# Fitting a minibinder to a HEAT repeat surface

This site on a HEAT repeat domain-containing protein posed a problem of mixed chemistry. Tryptophan, leucine and methionine side chains lay among charged and polar groups, so a binder had to cover greasy surface while compensating the polar atoms that it took away from water.

Target sequence: MPTKDKPRDPVDQMLKSKNILERMDAVDILQRRGDKEKILELIYSESWHLRQKAQEALISFGESIIEMVRPLLNEKFWYVRSAAINILGELGDTESFSKIKTFLKEKNETVRNSAALTLIKLLKKDDKLKEQLDKDERILIENILKNLKEFELLEVLRTE

The starting design was a helical minibinder of 64 residues: MELSRAERIRALVERYERTRDARARLAILEELYAIPGPDDEKTPEEEQAIASLEGQLIEARRRQ

Every structure and binding effect described here was computed, and none was measured.

In the starting model, the binder's third helix lay across the site, with E47 at target R51 and W78, A51 on target W48, E54 at target S47 and H49, and I58 against target L21 and H49. Binder Y33, on the second helix, and the loop residues K42 and R61 also reached the target.

## 1. Position 44

The first substitution was P to I at position 44, and predicted binding worsened. Binder P44, early in the third helix, had only grazed target W78, N108 and T110, yet the variant could not be placed reliably. Proline often suits the first turn of a helix, so its contribution may have been to local shape.

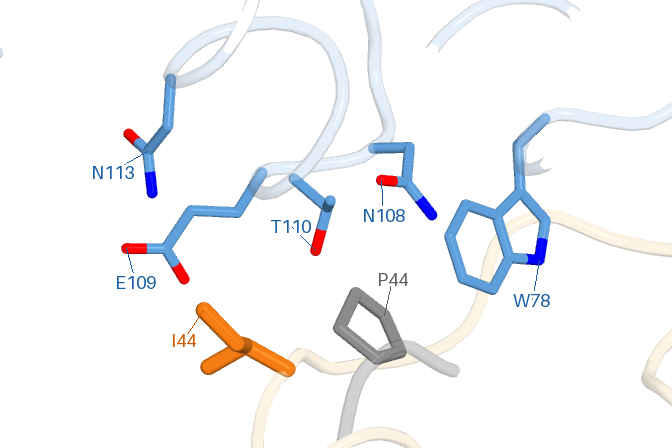
P to I at position 44 near target W78, N108 and T110, with the old side chain gray, the new one orange and target residues blue. Here and below, any dashes link polar atoms that lie close in one sampled model; the discussion ignores those that don't recur across predictions.

## 2. Position 47

As a variant of the running best, E to N at position 47 was a weaker predicted binder. The glutamate had formed a salt bridge with target R51 and rested on target W78. With asparagine, no convincing arrangement emerged, plausibly because a neutral amide could not replace the charge pairing.

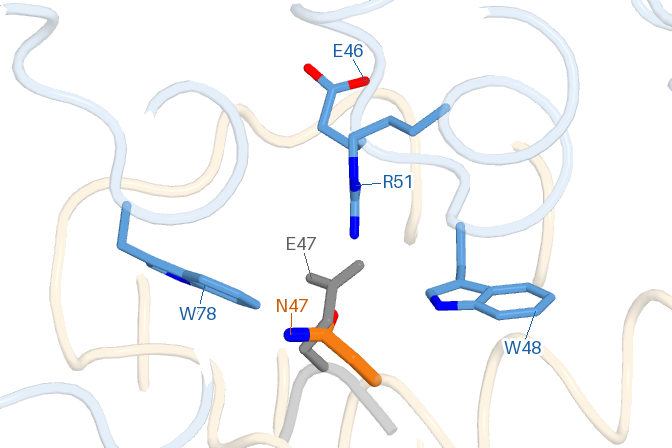
E to N at position 47, with target E46, W48, R51 and W78.

## 3. Position 54

E to R at position 54 was computed to be unfavorable for binding. Binder E54 had hydrogen-bonded to target S47 and H49, including the histidine's backbone. Arginine is longer and donates hydrogen bonds where glutamate accepts them, which probably explains why the variant's placement became uncertain.

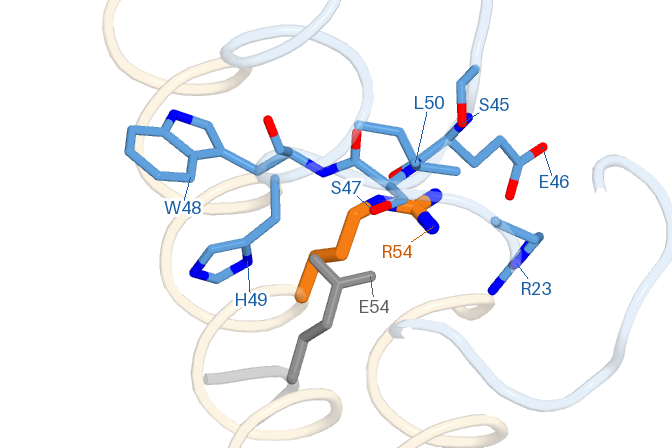
E to R at position 54, overlaid on the earlier pose beside target S47, W48 and H49.

## 4. Positions 26 and 47

Swapped into the running best, L to F at position 26 and E to K at position 47 impaired predicted binding. Binder L26 had made no consistent contact, whereas E47 had paired with target R51. The variant had no dependable pose. Repulsion between lysine and that arginine was a reasonable suspect, but the phenylalanine's share could not be separated.

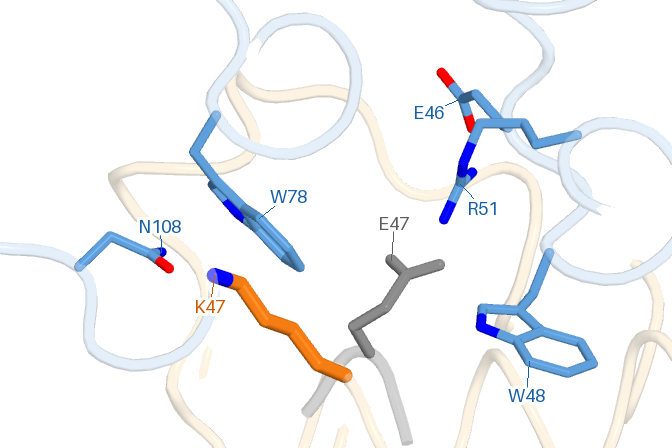
E to K at position 47, overlaid on the earlier pose near target W48, R51 and W78.

## 5. Position 30

E to M at position 30 was a setback in the prediction. Binder E30, on the second helix, had only brushed target K18, but the methionine variant lacked a well-defined position on the target. Losing an acid near a lysine may have mattered, although so faint a contact explained little.

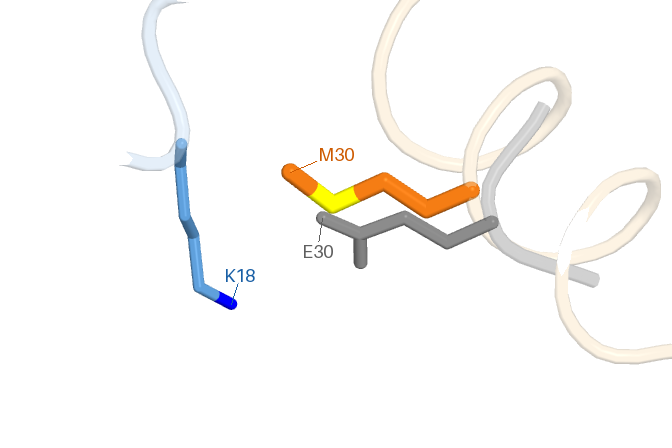
E to M at position 30, superposed on the earlier pose beside target K18.

## 6. Positions 30 and 44

E to L at position 30 was evaluated with P to G at position 44, and this variant was predicted to bind more weakly. The original residues had lightly touched the target, at K18 and around W78 respectively, and the new complex could not be modelled with confidence. Lost charge or a looser backbone could each have contributed.

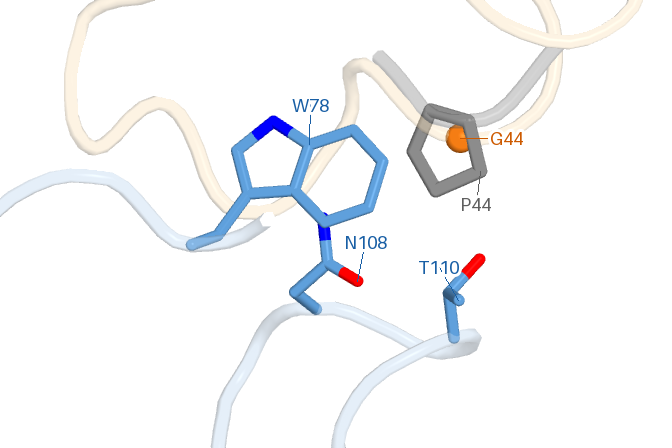
P to G at position 44, with target W78, N108 and T110.

## 7. Position 39

Next came D to S at position 39, and predicted binding held. Neither side chain engaged the target steadily from this binder loop, consistent with the lack of effect. The starting design remained the running best.

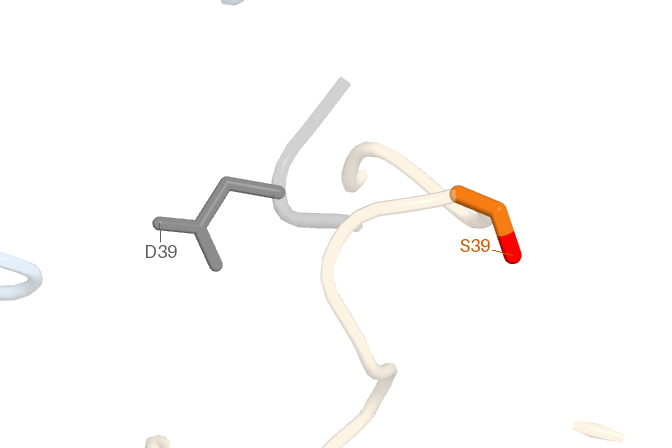
D to S at position 39, with the old binder overlaid on the new pose and no target residue close enough to draw.

## 8. Position 62

The variant with R to P at position 62 was a stronger predicted binder and became the running best. Binder R62, in the terminal loop, had skimmed target M24, while proline made no lasting contact. Elsewhere, binder E30 now lay against target K18 and formed a salt bridge with target R23. The benefit therefore seemed indirect, perhaps from a stiffer tail altering how the binder sat.

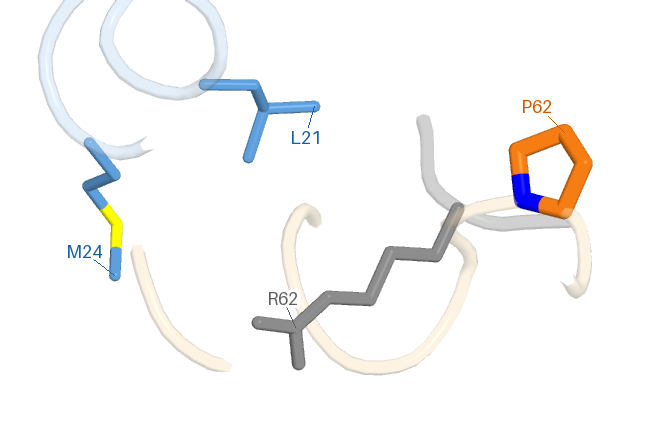
R to P at position 62, near target L21 and M24.

## 9. Position 61

R to L at position 61 was unfavorable for modelled binding. The arginine had leaned on target L21, hydrogen-bonded to its backbone and formed a salt bridge with target D25. Leucine kept only the packing. Binder I58 gained contact with target I20 and L21, but this apparently did not repay the lost polar interactions.

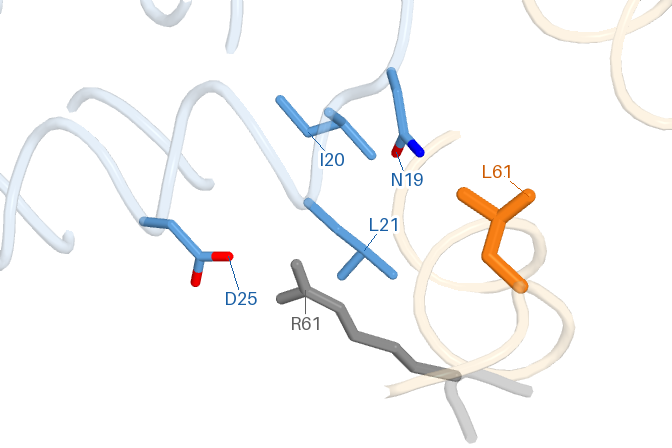
R to L at position 61, with target I20, L21 and D25.

## 10. Positions 41 and 47

Introduced together, E to P at position 41 and E to D at position 47 greatly boosted predicted binding, and both were carried forward. Binder E41 had touched target F77 and W78, and proline retained only F77. Aspartate preserved the glutamate's salt bridge to target R51 and its packing against target W48 and W78. Binder K42 gained a hydrogen bond to the backbone of target E46, while coming close to the like charge of target R51.

A more rigid loop and a shorter acid may have improved the fit, but neither substitution was tested alone.

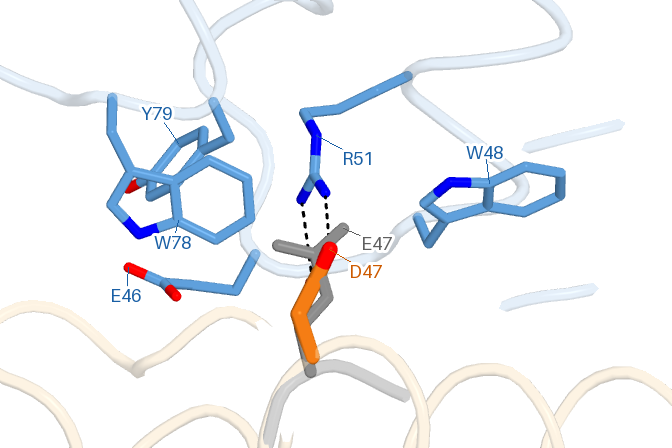
E to D at position 47, among target W48, R51 and W78.

## 11. Position 42

K to L at position 42 was a predicted improvement and joined the running best. Leucine gave up the lysine's salt bridge and hydrogen bond to target E46, but still packed there and kept the bond from its own backbone to target W78. Removing a positive charge beside target R51 probably outweighed those losses: a salt bridge has to be judged along with its neighbors. Binder Y33 also gained contact with target I20, and binder L57 with target L21.

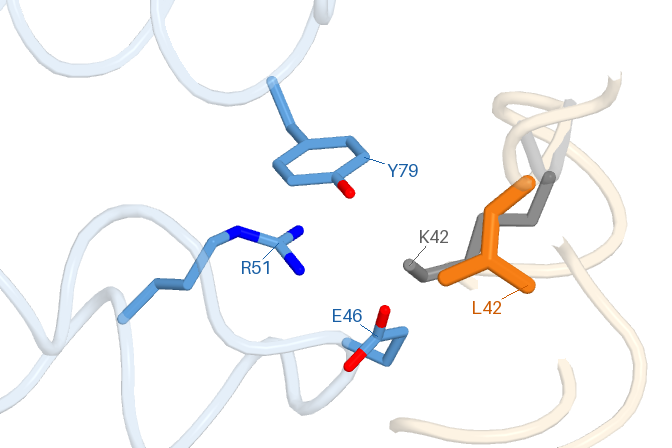
K to L at position 42, with target E46, R51 and Y79.

## 12. Position 27

When A to D at position 27 was evaluated, the variant was expected to bind more weakly than the running best. Neither residue held a steady target contact. Binder D39 gained a salt bridge to target K76, but binder Y33 and L57 lost target I20 and L21, respectively. Aspartate favors helices less than alanine does and may have disturbed the second helix.

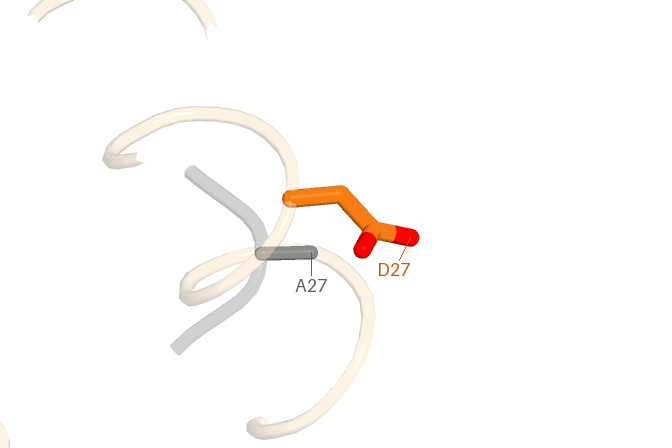
A to D at position 27, with no target residue near enough to show.

## 13. Position 55

With G to A at position 55, computed binding stayed about the same. Both residues made only glancing contact with target H49 from the third helix. The added methyl group seemed to be tolerated without finding useful packing, and glycine was retained.

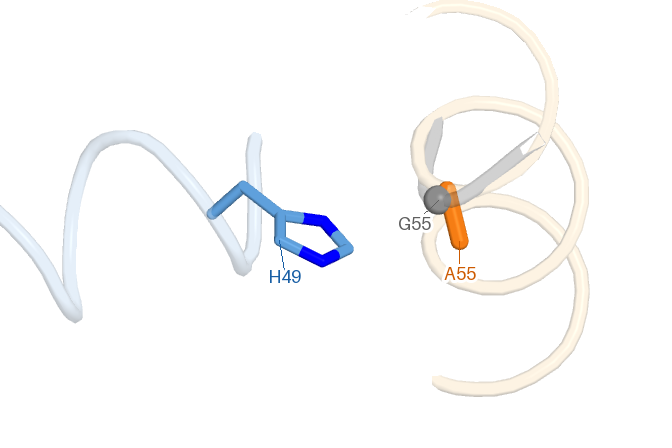
G to A at position 55, beside target H49.

## 14. Position 35

The variant with I to V at position 35 was predicted to be about as effective as the running best and was not adopted. Neither side chain, on the second helix, consistently reached the target. Binder L57 lost its contact with target L21, suggesting that this contact alone was not decisive.

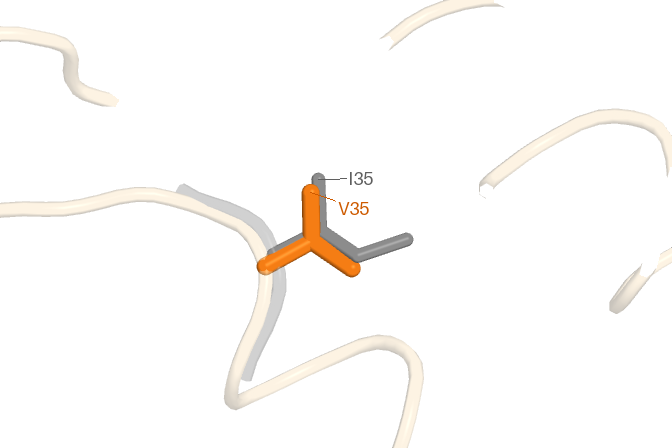
I to V at position 35, with no target residue within drawing range.

## 15. Position 61

R to L at position 61, retried in the newer running best, was again unfavorable for predicted binding. Leucine stayed on target L21 but could not pair with target D25. Binder Y33, D47 and L57 also lost packing against target I20, W48 and L21, respectively. A new salt bridge from binder D39 to target K76 evidently did not compensate.

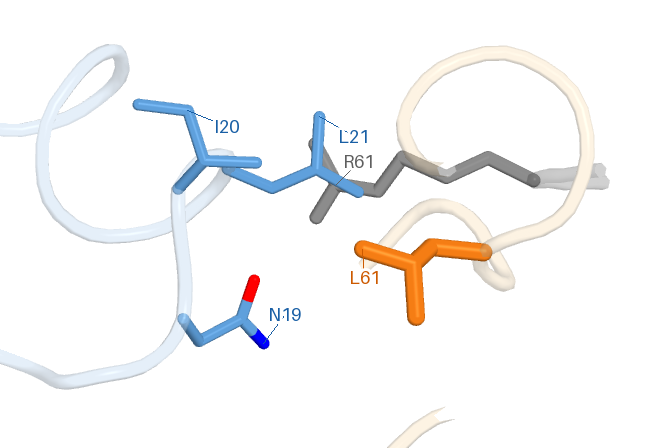
R to L at position 61 near target N19, I20 and L21, with the old binder overlaid on the new pose.

## 16. Positions 33 and 54

Placed in the running best, Y to R at position 33 and E to S at position 54 severely impaired predicted binding. Binder Y33 had covered target I20, E46 and S47, while binder E54 had hydrogen-bonded to target S47 and H49. No trustworthy pose remained. The pair probably dismantled adjoining parts of the interface, though the damage could not be apportioned.

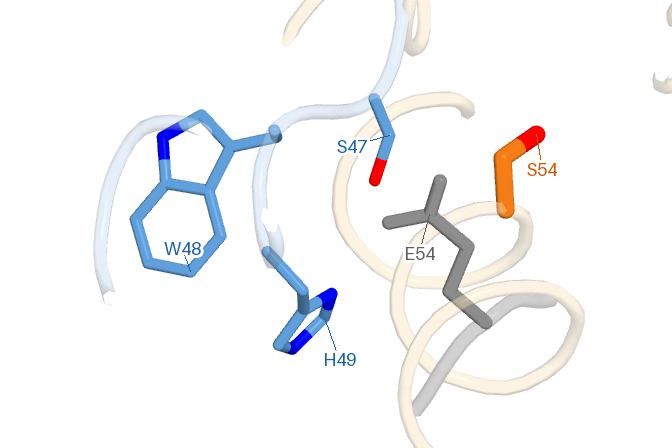
E to S at position 54, superposed on the earlier pose with target S47, W48 and H49.

## 17. Position 26

L to Y at position 26 was a computed setback. Leucine had by now come to rest on target N19, and tyrosine added a hydrogen bond there and reached target K18. Binder I58 gained target L21, but binder R61 lost its salt bridge to target D25, and binder Y33 and L57 left target I20 and L21. Accommodating the ring may have shifted the binder at the expense of more useful contacts.

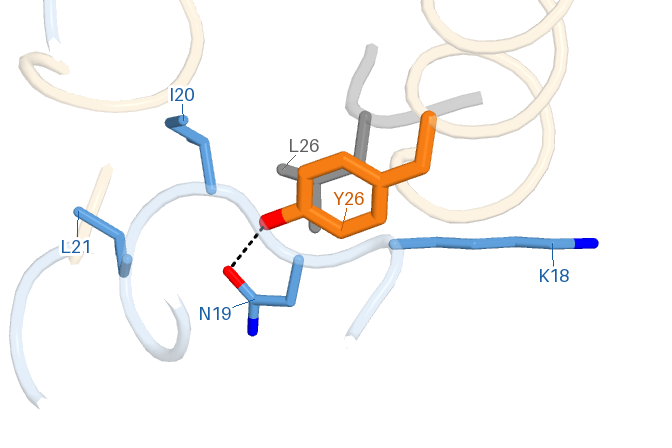
L to Y at position 26, with target K18, N19, I20 and L21.

## 18. Position 58

On evaluation, I to F at position 58 gave a variant predicted to bind far more weakly. Isoleucine had fitted against target M24 and H49. Phenylalanine kept M24 and reached target I20 and L21 but left H49, while binder L57 lost target L21. Since both side chains are hydrophobic, the likely problem was size and shape.

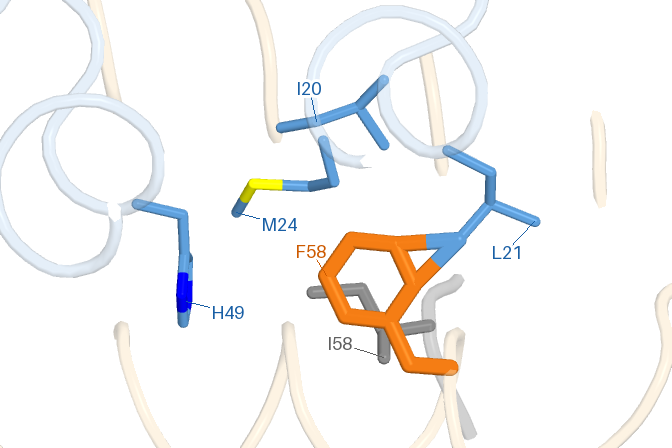
I to F at position 58, among target I20, L21, M24 and H49.

## 19. Position 9

For I to T at position 9, predicted binding held. Neither residue made sustained target contact from the first helix. Binder L42 gained packing on target Y79, and binder E54 a hydrogen bond to the backbone of target W48, while binder D47 lost its packing on that tryptophan. These shifts brought no clear benefit, and isoleucine stayed.

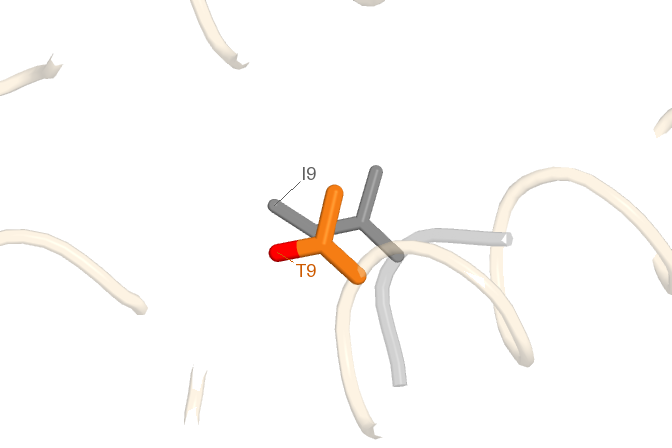
I to T at position 9, with no target residue close enough to appear.

## What the predictions favored

The best design overall came from variant 11: MELSRAERIRALVERYERTRDARARLAILEELYAIPGPDDPLTPEEDQAIASLEGQLIEARPRQ

It carried E to P at position 41, K to L at position 42, E to D at position 47 and R to P at position 62. Its interface was modelled with confidence, and its predicted binding was far better than that of the starting design.

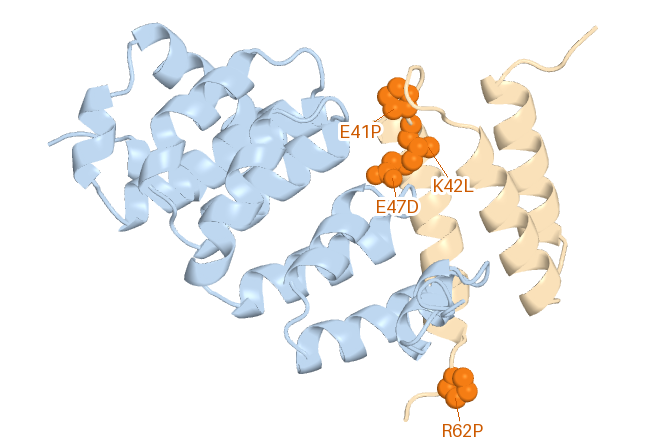
The whole final complex, with the target pale blue, the binder pale orange and side chains that differ from the start as orange spheres.

The predictions favored a binder that matched the target's polar groups: an acid at position 47 for target R51, a hydrogen-bond-accepting glutamate at 54 for target S47 and H49, an arginine at 61 for target D25, and a glutamate at 30 near target K18 and R23. Around these, the preferred packing put binder I58 against target M24 and H49, and binder L42 against target E46. Binder Y33 and A51 also lined the interface, though neither was varied alone.

Proline was favored at binder positions 44 and 62, and at 41 in company with D47, possibly for its control of the backbone. The things to avoid, in these models, were removing or reversing the matched charges, placing a positive side chain beside target R51, putting aspartate at binder position 27, and enlarging binder positions 26 or 58 to aromatic rings, even when those rings made new contacts.